Researcher: A tyrosine on one of the target's helices lies against both contacting helices of our 90-residue minibinder. The target is a PadR family transcriptional regulator from the Bacteroidota/Chlorobiota group.

Target sequence: MDLLYVRSRPTILNYNPMLSKRLISAALRPLILSLLADGPKYGFQITYSAKILADNQVNWSNSKLYPLLHKLEHEGLVEAFWRPSKSGPDRKYYRLTSDGFGALETEKSEWREVQRIFSLLWDGSADSILVDHLAKS

Starting binder: SPLTPERRQAIIESLRSLLRQIEKEDDDPENSMQQLARDFIAELEEEEDEEEDEELIELLKIGAEQIREQYAKYPAIKEKAEALLRLLDQ

Co-folded model of the target and the binder:
Amino acid sequence: MDLLYVRSRPTILNYNPMLSKRLISAALRPLILSLLADGPKYGFQITYSAKILADNQVNWSNSKLYPLLHKLEHEGLVEAFWRPSKSGPDRKYYRLTSDGFGALETEKSEWREVQRIFSLLWDGSADSILVDHLAKS
Amino acid sequence: SPLTPERRQAIIESLRSLLRQIEKEDDDPENSMQQLARDFIAELEEEEDEEEDEELIELLKIGAEQIREQYAKYPAIKEKAEALLRLLDQ
């Protein structure tokens, strides 16, 4: 009989929430830099990898991704080169520059710090930290 | 300037003309520029907040410049990308 109550919670285990447009926008820059970290890619490889990693639950819009690639190139964080194609125009590949790897490490550090702060709040540790701090002031 | 319904429709038609030309001359399913054009058309066909229109036009300009660069050796595609850029500069 008690086993029937366990079934009342399975929806959370199968739920893969859609990211908001705001959060998607904020994540695009570290996403592109991260996807280029293991070698050069052309545009389809970048967008396809992003869709696979999101388990197709998030649509990383090409209308945002390609202009950001252009901006990163202009900033000197990414460089492009062309490779021949058998039957069409050359493909434009992108890779990180040395500055691009530096920018990626900064992005990782910032996102890890945000994660650390929210983990404290969501696992209940922040209350004891804040009480101790306020007691000393 | 605001993205009026008339200007929005003109941009969509220019993007569709550009997309058809790319499909005719570079029919590759991994073609990033076809996908870019399709995504812009989809965004323009959604009802959007006017506050986002300036950003969308800027993204369109950058995207059209990327298509023009990709197809610099394809005169018909390049001409359509340049026509889109002129429309976006109005």

How do they fit together?

Modeller: That tyrosine is the target's Y66. Binder helix 2 runs past it and the target's N62 and S63, while helix 3 reaches the target's P67 and W82. Binder loops meet the target's P89 and R91. All structures and outcomes here are computed predictions and may not reflect real binding. Each round tests a replacement against the template, the best design so far.

Researcher: Tell me if S32D, in helix 2, compromises binding.

Modeller: It doesn't; predicted binding is far stronger. Serine packs and hydrogen-bonds with the target's Y66. Aspartate keeps that, adds hydrogen bonds to the target's T47 and N62, and packs against its F44 and N62. A short carboxylate seems well placed to accept bonds from these polar neighbours. Binder K73 also gains a salt bridge to the target's D90. S32D enters the template.

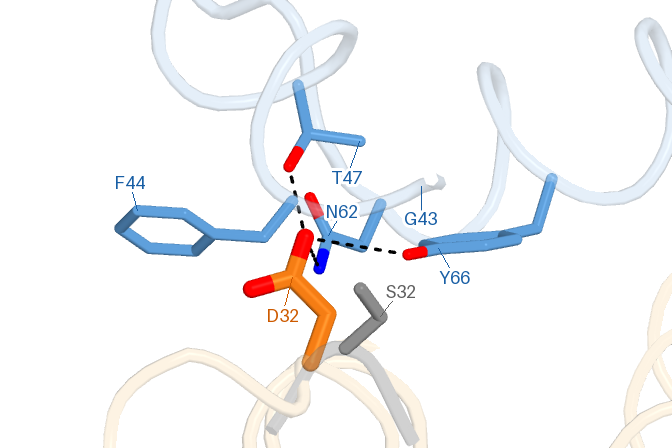
S32D beside the target's F44, T47, N62 and Y66, with the old side chain gray, the new one orange and target residues blue. Only one of the repeated predictions is pictured each time, with dashes for its possible hydrogen bonds; some don't hold up in repeat predictions, and the text doesn't count them.

Researcher: Would the K73R loop variant bind more weakly than the template, or more strongly?

Modeller: More weakly, by the prediction. Both side chains form a salt bridge with the target's D90, so that contact doesn't explain it. Elsewhere, binder D32 loses its side-chain bonds to the target's T47 and N62, which may contribute. Lysine stays.

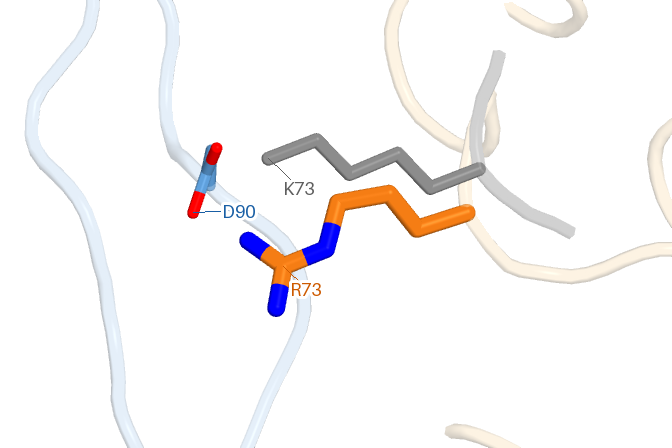
K73R with the target's D90.

Researcher: Is L36S, in helix 2, likely to hurt the interaction?

Modeller: Yes, a large loss is expected. Leucine rests against the target's N62, S63 and Y66, whereas serine only grazes N62 and Y66. The small polar group probably leaves empty the space that leucine fills.

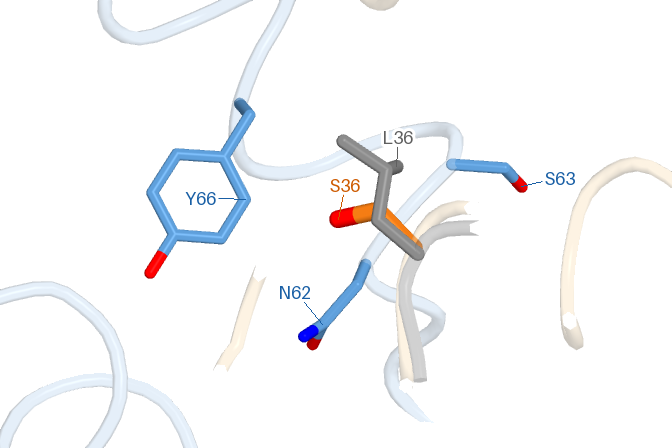
L36S with the target's N62, S63 and Y66.

Researcher: Gain, loss or no change from D26M, in the loop before helix 2?

Modeller: A large predicted loss. Methionine lies against the target's P89 just as aspartate does, but binder D32 loses its bonds to the target's T47 and N62. Aspartate's charge or short reach may help shape the loop leading to D32.

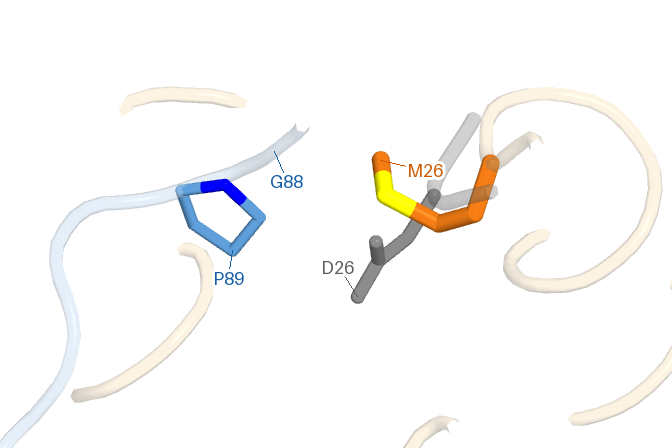
D26M with the target's G88 and P89.

Researcher: Tell me whether F40Y, in helix 2, weakens binding.

Modeller: Yes, in the model it does. Either ring contacts the target's S63, and the added hydroxyl finds no hydrogen bond on the target. Binder D32 loses its side-chain bonds to the target's T47 and N62, and binder E43 its salt bridge to the target's K64. The larger ring may nudge the helix out of place.

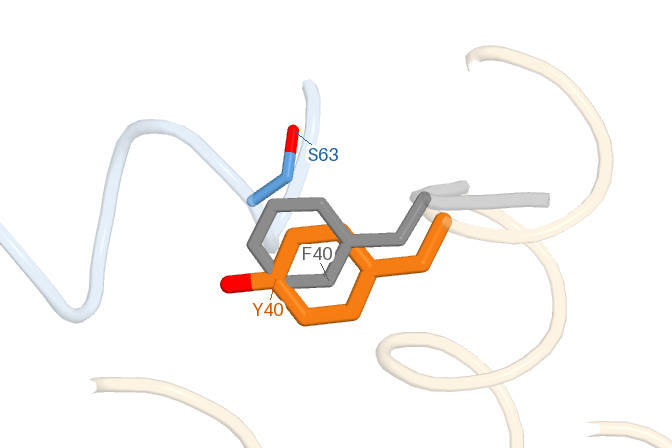
F40Y with the target's S63.

Researcher: Would D32E bind more weakly or more strongly?

Modeller: Far more weakly, the model predicts. Glutamate touches the target's G43 and Y66 but makes none of aspartate's hydrogen bonds to T47, N62 and Y66. The charge is unchanged, so the extra methylene probably carries the carboxylate past its partners.

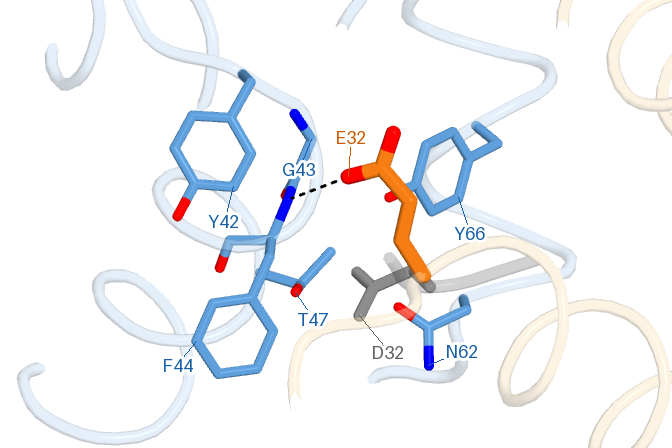
D32E with the target's G43, F44, T47, N62 and Y66.

Researcher: Is Q35D, in helix 2, likely to harm the interaction?

Modeller: No, predicted binding stays about the same. Glutamine and aspartate both merely brush the target's K51 and N62, and the new charge makes no salt bridge with that lysine. The template keeps glutamine.

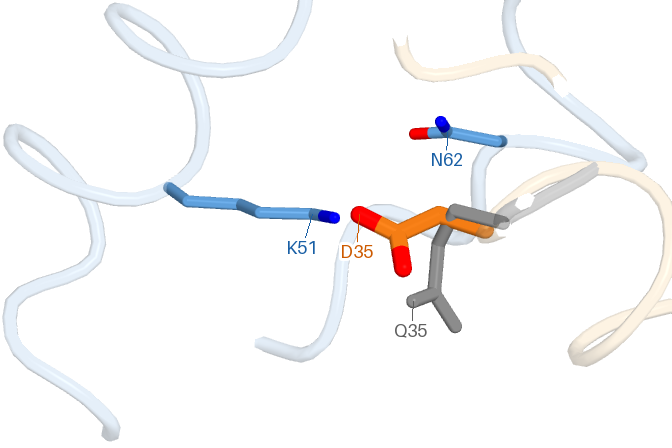
Q35D with the target's K51 and N62.

Researcher: Gain, loss or no change from D26Q?

Modeller: A large computed loss. Contact with the target's P89 persists, but binder D28 loses its salt bridge to the target's R91, and binder D32 its side-chain bonds to the target's T47 and N62. Glutamine is polar yet fails like methionine. Both are longer than aspartate and neutral, so length and charge can't be told apart.

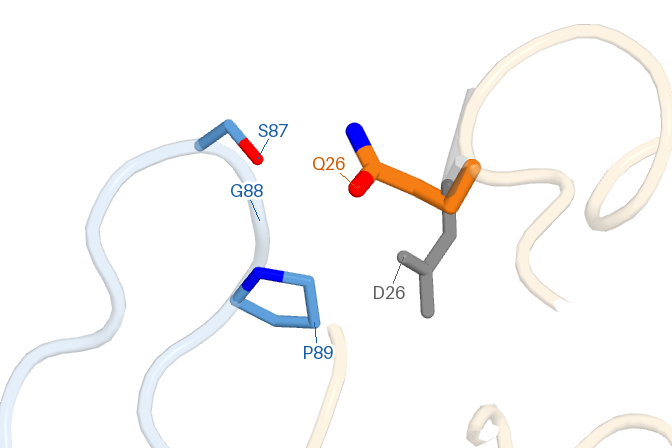
D26Q with the target's S87, G88 and P89.

Researcher: Tell me if Y74F, in the loop after helix 3, compromises binding.

Modeller: No, binding is predicted to be intact and roughly equal. Tyrosine lies on the target's P89; phenylalanine does too and also touches its G88. The ring appears to supply the contact, with the hydroxyl dispensable. Tyrosine stays.

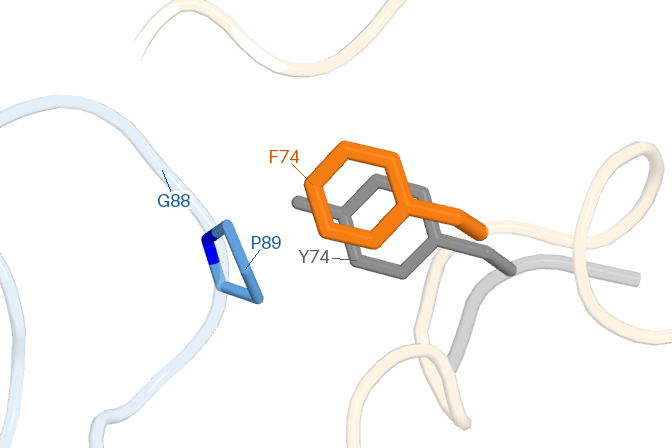
Y74F with the target's G88 and P89.

Researcher: Would F40L be weaker than the template, or stronger?

Modeller: Much weaker, as modelled. Leucine still meets the target's S63, but binder L59 shifts from the target's K64 and P67 to S63, and binder D32 loses its bond to the target's T47. Since tyrosine also does worse, phenylalanine's particular size and shape may help seat the helices.

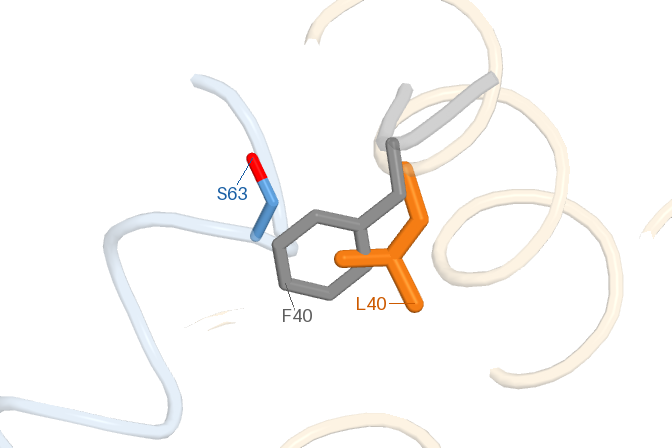
F40L with the target's S63.

Researcher: Is L36K likely to hurt?

Modeller: Yes, predicted binding falls sharply. The model cannot place this binder reliably, so I can't describe lysine's contacts. Leucine's contacts with the target's N62, S63 and Y66 may need a bulky nonpolar group, which neither lysine nor serine supplies.

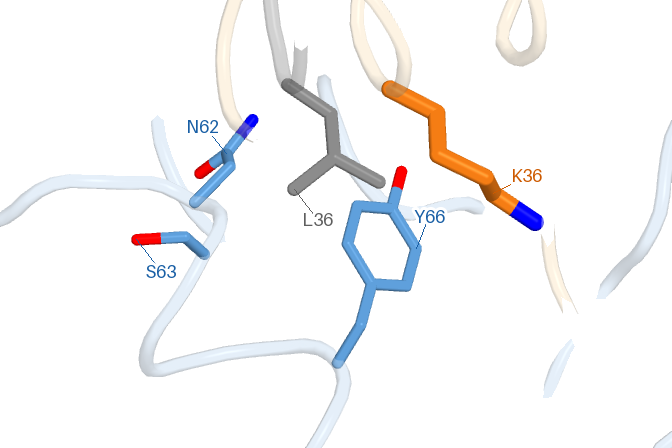
L36K with the target's N62, S63 and Y66.

Researcher: Gain, loss or no change from E69K, in helix 3?

Modeller: A loss, predicted to be large. Both residues lie against the target's W82, but glutamate's salt bridge to the target's K92 disappears, and like charges probably repel instead. Binder Q70 also loses its hydrogen bond to the backbone of the target's D90.

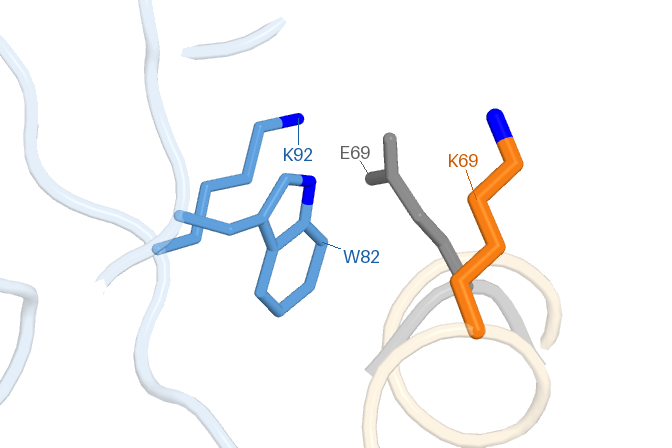
E69K with the target's W82 and K92.

Researcher: Tell me whether D32T weakens binding.

Modeller: Yes, greatly, according to the model. Threonine keeps the packing against the target's F44 and Y66 and the hydrogen bond to Y66, but not the bonds to T47 and N62. Taken with serine and glutamate, this suggests the position needs a carboxylate at just aspartate's reach.

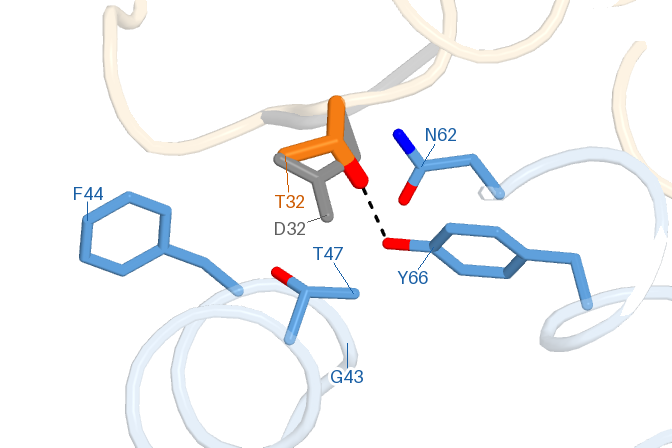
D32T with the target's F44, T47, N62 and Y66.

Researcher: Would E43W, in helix 2, bind more weakly or more strongly?

Modeller: The prediction is far weaker. Glutamate hydrogen-bonds to the target's S63 and pairs with its K64, while tryptophan only leans on them. Binder E55 takes up a salt bridge with that lysine, apparently too little to compensate, and binder E30 loses its own to the target's R91.

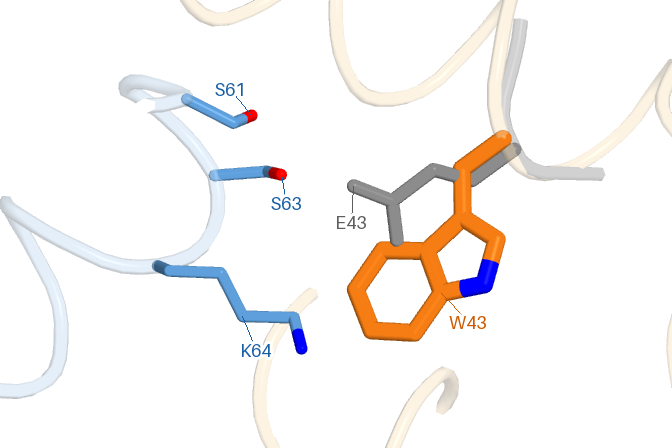
E43W with the target's S61, S63 and K64.

Researcher: Is P29M, in the loop before helix 2, likely to hurt the interaction?

Modeller: No, it is expected to stay about the same. Proline hardly reaches the target's F44 and methionine makes no lasting contact, so there seems little to lose or gain. Proline stays.

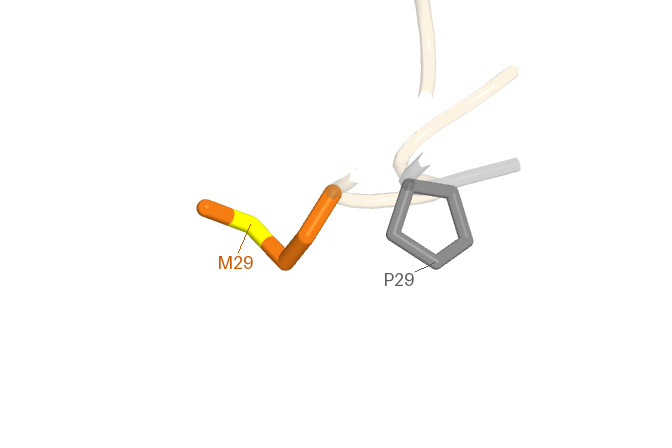
P29M, with no target residue close enough to be drawn.

Researcher: Gain, loss or no change from L59N, in helix 3?

Modeller: A predicted gain. Leucine contacts the target's K64 and P67, and asparagine keeps only P67, while binder Q70 gains contact with the target's P89. A smaller polar group may sit more easily near the charged lysine, but the contacts don't clearly explain the improvement. L59N enters the template.

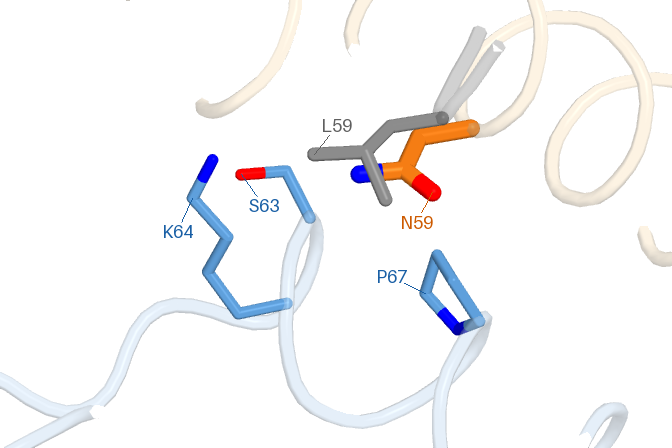
L59N with the target's S63, K64 and P67.

Researcher: Which design comes out best overall?

Modeller: S32D/L59N, with a confidently modelled interface and predicted binding far better than the start's.

Final binder: SPLTPERRQAIIESLRSLLRQIEKEDDDPENDMQQLARDFIAELEEEEDEEEDEELIENLKIGAEQIREQYAKYPAIKEKAEALLRLLDQ

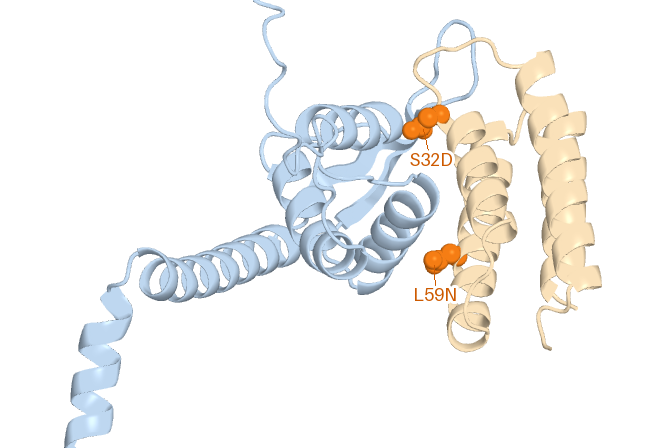
The final complex, with the target pale blue, the binder pale orange and the side chains changed by S32D/L59N as orange spheres.

Researcher: What does this target want from a binder?

Modeller: The predictions favor aspartate at binder position 32, bonding with the target's T47, N62 and Y66, and leucine at 36, packed against the target's N62 and Y66. They favor glutamates at binder positions 43 and 69, facing the target's K64 and K92. The binder also does best, among the residues tried, with aspartate at 26, phenylalanine at 40, asparagine at 59 and lysine at 73. Its positions 29 and 35 tolerate the replacements tested, and either ring serves at 74.

They argue against a longer or neutral side chain at binder position 26 or 32, serine or lysine at 36, and giving up the acids that face the target's lysines. Even conservative replacements, such as D32E, F40Y and K73R, lower predicted binding, so exact reach and shape appear to matter alongside chemistry.